Client: How does a small protein grip a mostly helical surface where oily side chains lie among arginines? The target is a nucleotidyltransferase domain-containing protein from Chloroflexota, and I have a 70-residue minibinder.

Target sequence: MAMQQISADQMQSLHDLLARSSDILVAYLFGSFARGKAGPLSDLDVAILLAGRLSREGRLQRRLDIGWEISHLLRVDAVDVVVLNDAPLPLAYRVLRDGVVLFCQDEDARIRYQADIISRYLDFKPLLERHARALIHRGRTGDLFNGHHPYHQALQRHRRRRGGPARNAEDPT

Starting binder: MSDSEKVDKNFEEFIKMADELSEVYKENGGDEELYDKIAEEFLEKMEEYLKKLSEEAREEFLDMVEEFLD

Predicted complex (target, then binder):
Amino acid sequence: MAMQQISADQMQSLHDLLARSSDILVAYLFGSFARGKAGPLSDLDVAILLAGRLSREGRLQRRLDIGWEISHLLRVDAVDVVVLNDAPLPLAYRVLRDGVVLFCQDEDARIRYQADIISRYLDFKPLLERHARALIHRGRTGDLFNGHHPYHQALQRHRRRRGGPARNAEDPT
Amino acid sequence: MSDSEKVDKNFEEFIKMADELSEVYKENGGDEELYDKIAEEFLEKMEEYLKKLSEEAREEFLDMVEEFLD
Repeated sequence: MAMQQISADQMQSLHDLLARSSDILVAYLFGSFARGKAGPLSDLDVAILLAGRLSREGRLQRRLDIGWEISHLLRVDAVDVVVLNDAPLPLAYRVLRDGVVLFCQDEDARIRYQADIISRYLDFKPLLERHARALIHRGRTGDLFNGHHPYHQALQRHRRRRGGPARNAEDPT
Repeated sequence: MSDSEKVDKNFEEFIKMADELSEVYKENGGDEELYDKIAEEFLEKMEEYLKKLSEEAREEFLDMVEEFLD
């Protein structure tokens, strides 16, 4: 079944499903559904923060179980569940920036998690932007097919000099 | 694989790369020169993926990256 919006009744059902589990501390809707831009092929993206006593294997099993339960409840095949405990830092940040809280039973855990992820990501973000913007520039200008590396371009821009005519061996003769 | 699926897969790889770079930066005390060296390797891989996309899919991917950085 292709779903392009989540009705208020579906949201309540999703909340009630998640609330039955004592190990789910916080859950978010994120991705295209949270932004109101879901299409017929969009995944329903749900992120969950699980209680800290679960092992990694236990969290994997819970991810699969919850995905199946949501798929069954809403009659939607394309459900993606992210366990925030194990998520890559950039993905976790995106969930917090763009997501909508579906369910929260531990507000202190939510606030601490949010503060931790945001702090770590904002320290890292400028470094990521340096290289990602070079990728964007090369991809949009066609430089992508020249084999030139963004790092080498940065070095060349740093080394440029006004009035510095020769950087190689002189040829005075 | 459809262009939309290729774009989504490439964006997942971008996110994975960014996470790996964040760990490299943290593990090495914020050594930006080591970070830049390793980041260059990841960017080369991303560029190879982009070369395989249609122009329209490549622009969609780059828009997703740009929105992510904002």

Consultant: It has to cover the oily patches without stranding the charges beside them. Every structure and binding outcome I describe is computed, not measured. Swaps are always in the binder, each judged against the best design so far.

Client: Quick sanity check on Asp36Thr/Glu40Pro: gain, loss, or wash?

Consultant: A predicted wash. In the binder's second helix, Thr36 gives up aspartate's salt bridge to target Arg130, and Pro40 loses a faint contact with target His149. Neither seems essential, so the starting design stays.

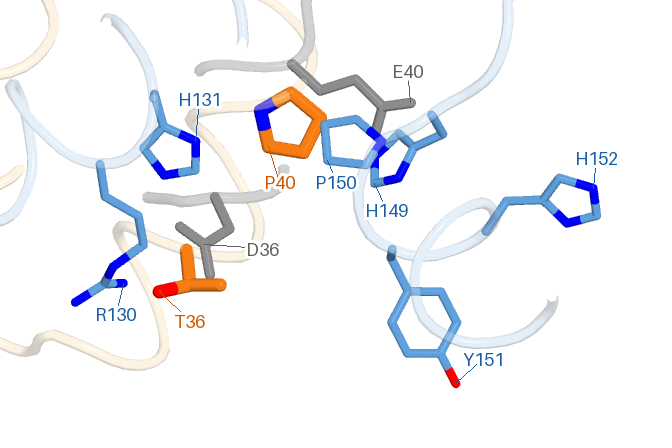
Asp36Thr/Glu40Pro near target Arg130, His131 and His149, with old side chains gray, new ones orange and target residues blue. Only one of the repeated predictions is pictured each time, with dashes for its possible hydrogen bonds; the text goes by what most predictions agree on, which may be fewer bonds.

Client: Which direction does affinity move with Glu59Asp?

Consultant: Nowhere, by prediction. The shorter acid in the third helix loses its salt bridge to target Arg140. Binder Asp63 and Glu66 also pair with that arginine, which may cushion the loss.

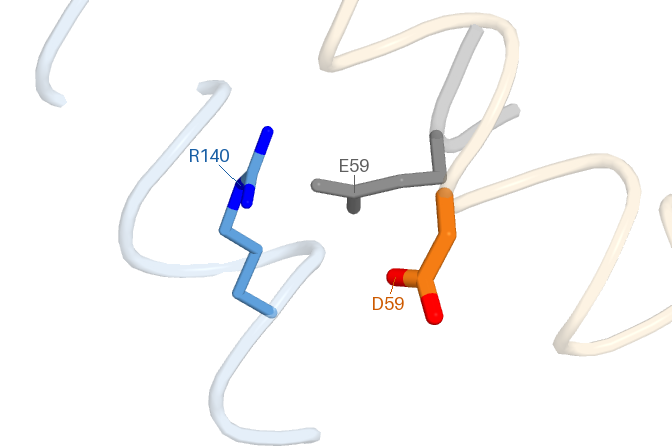
Glu59Asp beside target Arg140.

Client: If Ile15Met/Asp36Met/Leu62Val were built, would it beat the best design so far?

Consultant: Probably not; it is predicted to fall far short, with no reliable binding arrangement. Ile15 originally rests against target Pro88, Pro90 and Leu91, Asp36 pairs with Arg130, and Leu62 covers Ile136 and Gly139. Disturbing both oily contacts may be too much, but I can't single out a swap.

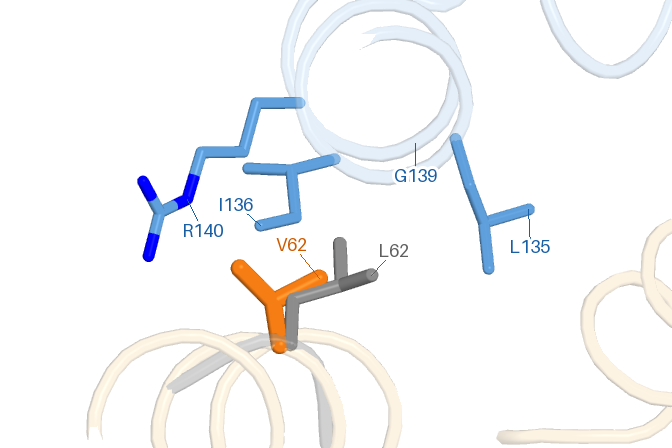
Leu62Val overlaid on the earlier pose, with target Leu135, Ile136, Gly139 and Arg140.

Client: Give me a call on Asp19Tyr/Glu40Asn/Leu50Gln: keep, cut, or indifferent?

Consultant: Keep; predicted binding improves, and the pose shifts. In the first helix, Tyr19 gives up aspartate's hydrogen bond to the target's Leu89 backbone but extends the contact with Pro88 and Pro90 to Leu91. An aromatic ring plausibly suits that nonpolar patch. Asn40 gains a hydrogen bond to target His131, while Gln50 loosens leucine's hold on target Leu135 and Leu144. The swaps share the credit and all carry forward.

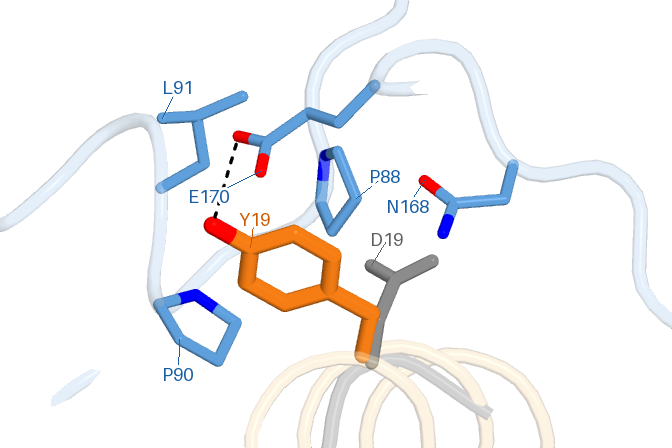
Asp19Tyr by target Pro88, Pro90 and Leu91, with the old binder overlaid on the new pose.

Client: Is Ser22Asn/Glu48Leu/Gln50Ser worth synthesizing for tighter binding?

Consultant: No, it probably binds far worse, and the prediction finds no convincing fit. Ser22 nestles against target Pro90 and Phe124, where asparagine might be too large. Glu48 has no lasting contact to lose and Gln50 only slight ones, so I suspect position 22, without proof.

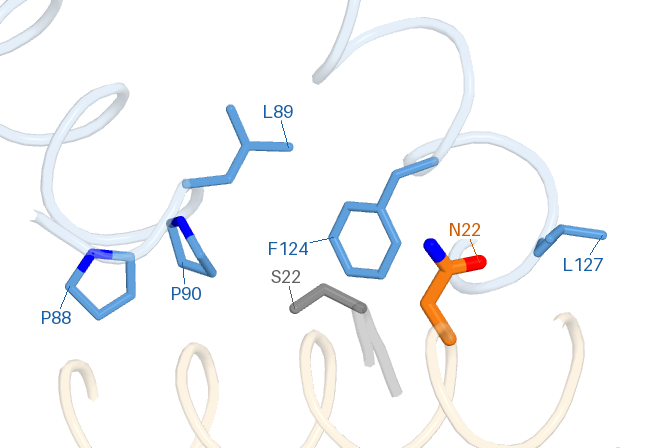
Ser22Asn among target Pro90, Phe124 and Leu127.

Client: Gain, loss, or wash for Glu27Ala?

Consultant: A wash in the prediction. Neither side chain holds a steady contact from this first-helix position, so there appears to be little at stake. Glu27 stays.

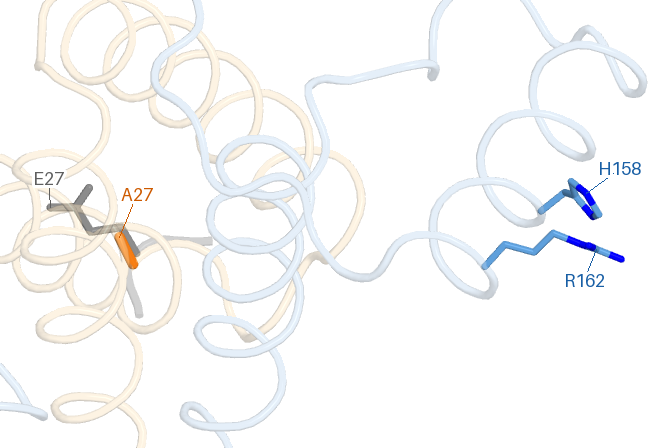
Glu27Ala near target His158 and Arg162.

Client: Which way does affinity go with Leu21Trp?

Consultant: Sharply downward, as modelled. Leu21 in the first helix touches target Phe124, and tryptophan reaches Leu128 and His131 as well. More contact need not mean a better fit: the bulky ring may crowd a space that suits leucine.

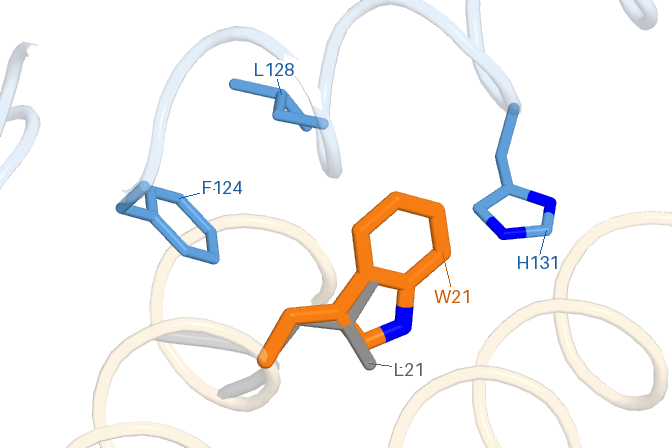
Leu21Trp with target Phe124, Leu128 and His131, the old binder overlaid on the new pose.

Client: Would Glu47Asn/Phe68Ile beat the best design so far?

Consultant: Probably not; it is predicted to be far weaker, without a dependable pose. Glu47 in the second helix forms a salt bridge with target Arg138 and leans on Phe145, while Phe68 in the third lies against target Arg94. Asparagine lacks the charge and reach, and isoleucine lacks the flat ring. Either loss could matter.

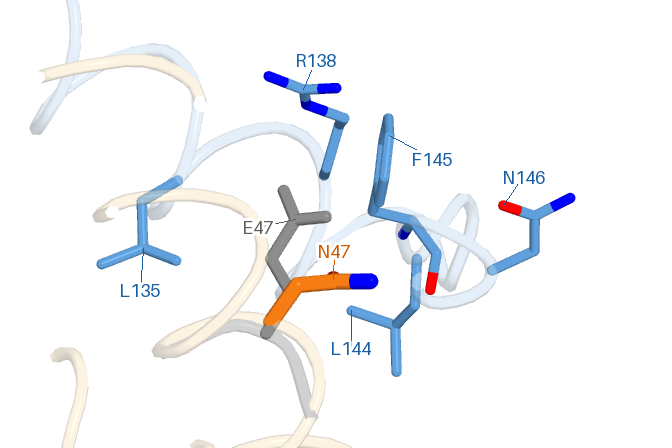
Glu47Asn overlaid on the earlier pose, with target Arg138, Leu144 and Phe145.

Client: Keep, cut, or indifferent on Lys37Ala?

Consultant: Keep; computed binding improves, so Ala37 carries forward. Neither residue makes a steady target contact in this comparison, so contacts don't explain it. Removing a positive charge near an arginine-rich target might help, as might alanine's preference for helices.

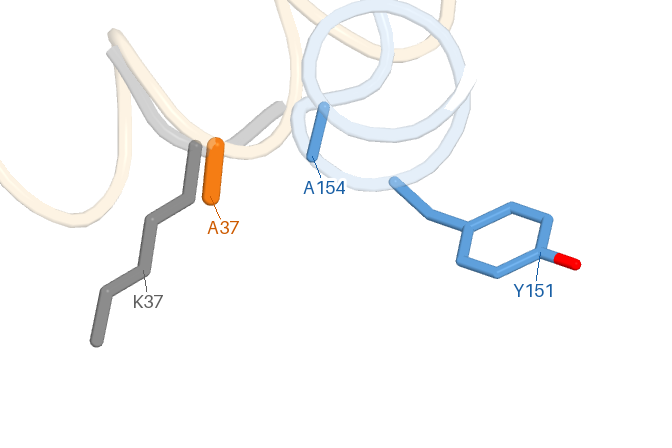
Lys37Ala near target Tyr151 and Ala154.

Client: Is Lys51Met worth making?

Consultant: No, it is expected to bind much worse, and no trustworthy pose emerges. Lys51 in the second helix lies against target Leu144. Methionine could offer similar oily contact, so the missing charged tip may matter, though that contact alone doesn't explain such a drop.

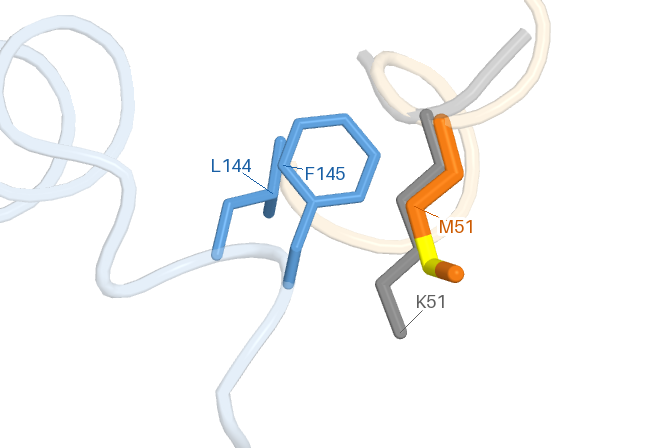
Lys51Met overlaid on the earlier pose, beside target Leu144 and Phe145.

Client: Quick check on Ala39Gly/Phe68Tyr: gain, loss, or wash?

Consultant: A predicted gain, and both carry forward. Phe68 by now only grazes target Pro90, Arg94 and Leu128, whereas Tyr68 settles against Arg94 and hydrogen-bonds to it through the binder's backbone. Gly39 largely withdraws from target His131, which binder Met17 now meets as Asp36 lets go. Binder Lys51 also gains a hydrogen bond to the target's Phe145 backbone. The interface may simply seat better, but neither swap can claim that alone.

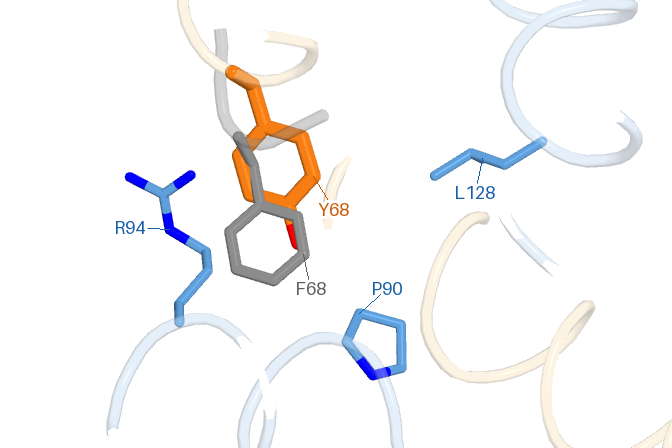
Phe68Tyr with target Pro90, Arg94 and Leu128.

Client: Where does affinity move with Glu20His/Asp36Asn/Leu43Asn?

Consultant: Far downward, by prediction. Position 20 has no steady contact either way. Asn36 trades the salt bridge to target Arg130 for a hydrogen bond and contact with His131. Asn43 keeps leucine's contact with target Leu135, but bonds to the His131 backbone instead of resting against that residue. Binder Glu27 and Glu33 also lose contacts with target Arg162 and Ala154. Shedding acids may hurt against so basic a surface, but the cause is unresolved.

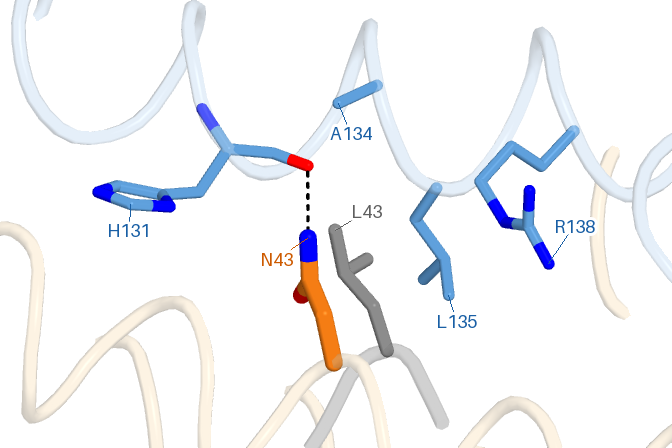
Leu43Asn among target His131, Ala134, Leu135 and Arg138.

Client: If Gln50Met were built, would it beat the best design so far?

Consultant: Probably not; they are predicted to be even. Methionine firms up glutamine's light contact with target Leu135 and Gly139, but binder Val65 loses Leu135 and Glu27 loses its salt bridge to target Arg162. Those changes may cancel out.

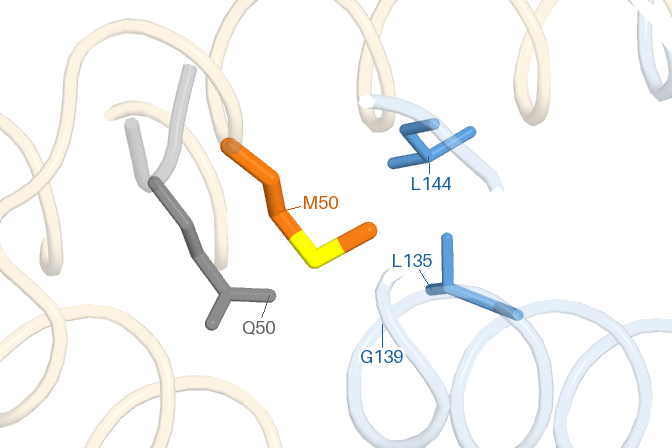
Gln50Met with target Leu135, Gly139 and Leu144.

Client: What's your call on Tyr35Leu/Asn40Asp/Glu47Leu?

Consultant: Indifferent; modelled binding is flat. Tyr35 spans target Phe124, Leu127 and His131 and hydrogen-bonds to the target's backbone, while leucine retains only Leu127. Asp40 loosens asparagine's contact with target Tyr151. Leu47 still touches target Arg138 and Leu144, but loses the Arg138 salt bridge and a hydrogen bond to the Phe145 backbone. New contacts from binder Phe14 to target Leu128, and binder Tyr25 to target Asp123, may compensate. None of these swaps carries forward.

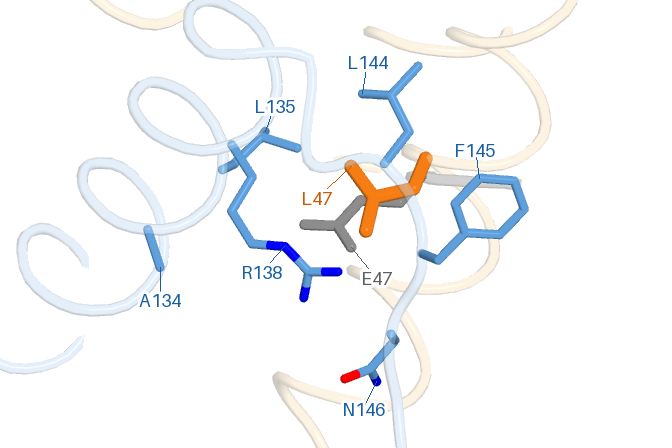
Glu47Leu with target Leu135, Arg138, Leu144 and Phe145.

Client: Is Asp36Asn alone worth synthesizing?

Consultant: Probably not; predicted binding looks unchanged. The salt bridge to target Arg130 fades to a glancing contact with Arg130 and His131. As with the earlier threonine, that bridge seems dispensable.

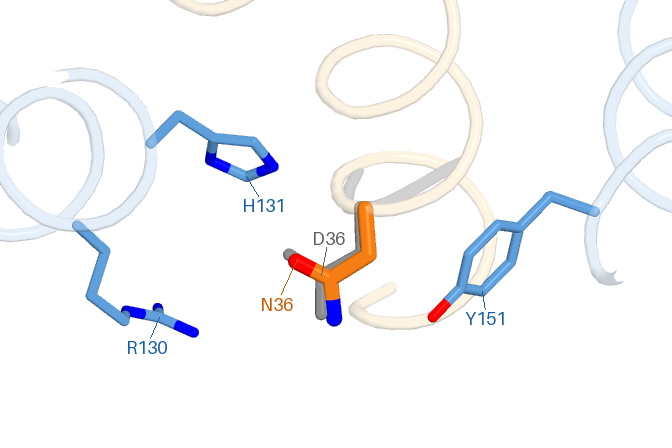
Asp36Asn near target Arg130, His131 and Tyr151.

Client: And Leu43Asn alone: gain, loss, or wash?

Consultant: A computed wash. Asn43 again touches target Leu135 and bonds to the His131 backbone. Binder Tyr35 loses its backbone-directed hydrogen bonds, while binder Glu32 gains a salt bridge to target Arg130. Since both asparagine swaps are tolerated singly, the earlier drop presumably comes from Glu20His or from the combination.

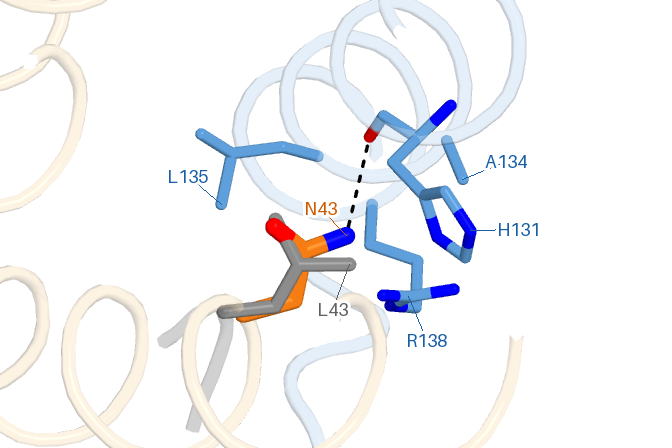
Leu43Asn beside target His131, Leu135 and Arg138.

Client: Which direction does affinity move with Glu47Leu alone?

Consultant: Downward, as predicted here. Leucine stays against target Arg138 and Leu144 but cannot supply glutamate's salt bridge or its hydrogen bond to the Phe145 backbone. Binder Glu33 also loses its pairing with target Arg157. This spot seems to favor an acidic tip, and the accompanying swaps may mask that cost in the earlier candidate.

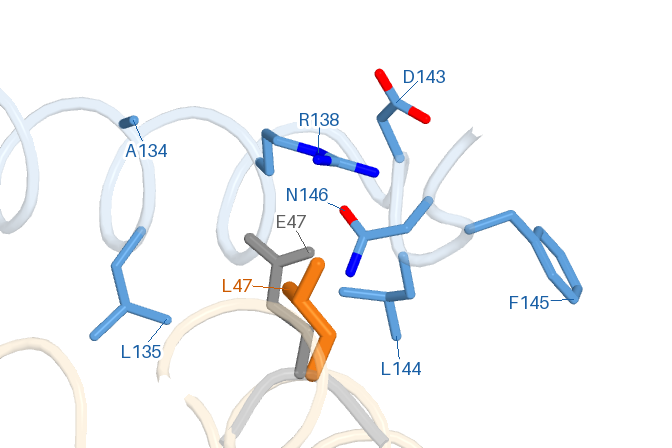
Glu47Leu near target Arg138, Leu144 and Phe145.

Client: So which design comes out best, and what does this target want?

Consultant: The candidate carrying Asp19Tyr/Lys37Ala/Ala39Gly/Glu40Asn/Leu50Gln/Phe68Tyr. It is predicted to bind far better than the start, with a confidently modelled interface.

Final binder: MSDSEKVDKNFEEFIKMAYELSEVYKENGGDEELYDAIGNEFLEKMEEYQKKLSEEAREEFLDMVEEYLD

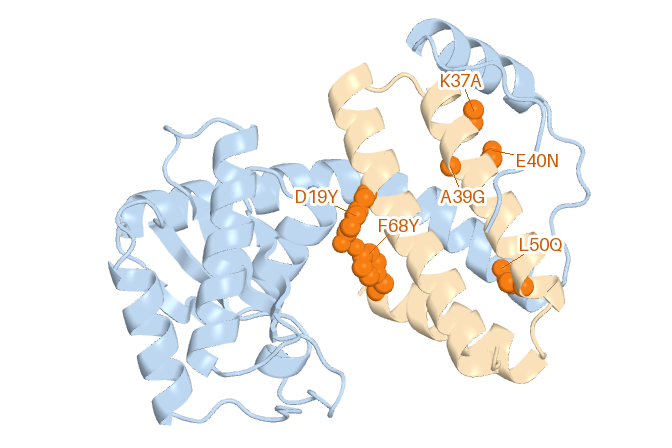
The whole final complex, with the target pale blue, the binder pale orange and side chains that differ from the start as orange spheres.

Consultant: The predictions favor fitted nonpolar contact along the target's oily stretches. Binder Tyr19 covers target Pro88, Pro90 and Leu91. Binder Leu21, little Ser22 and Tyr25 gather around target Phe124, while binder Met46, Phe61, Leu62 and Val65 surround target Leu135. The binder's Tyr68 lies along target Arg94. Both new tyrosines arrive with other swaps, so their individual worth is uncertain.

They also favor a long acid at binder position 47, facing target Arg138, lysine at 51 by target Leu144 and Phe145, and alanine over lysine at 37. Binder acids at 59, 63 and 66 meet target Arg140, though 59 tolerates shortening. Binder positions 27, 36, 43 and 50 each accept the single swap tried.

The clearest things to avoid are tryptophan's bulk at 21, methionine at 51 and leucine alone at 47. Extra contact is no guarantee here: the predictions favor side chains that fit the space and keep the polar links around target Arg138 and Phe145.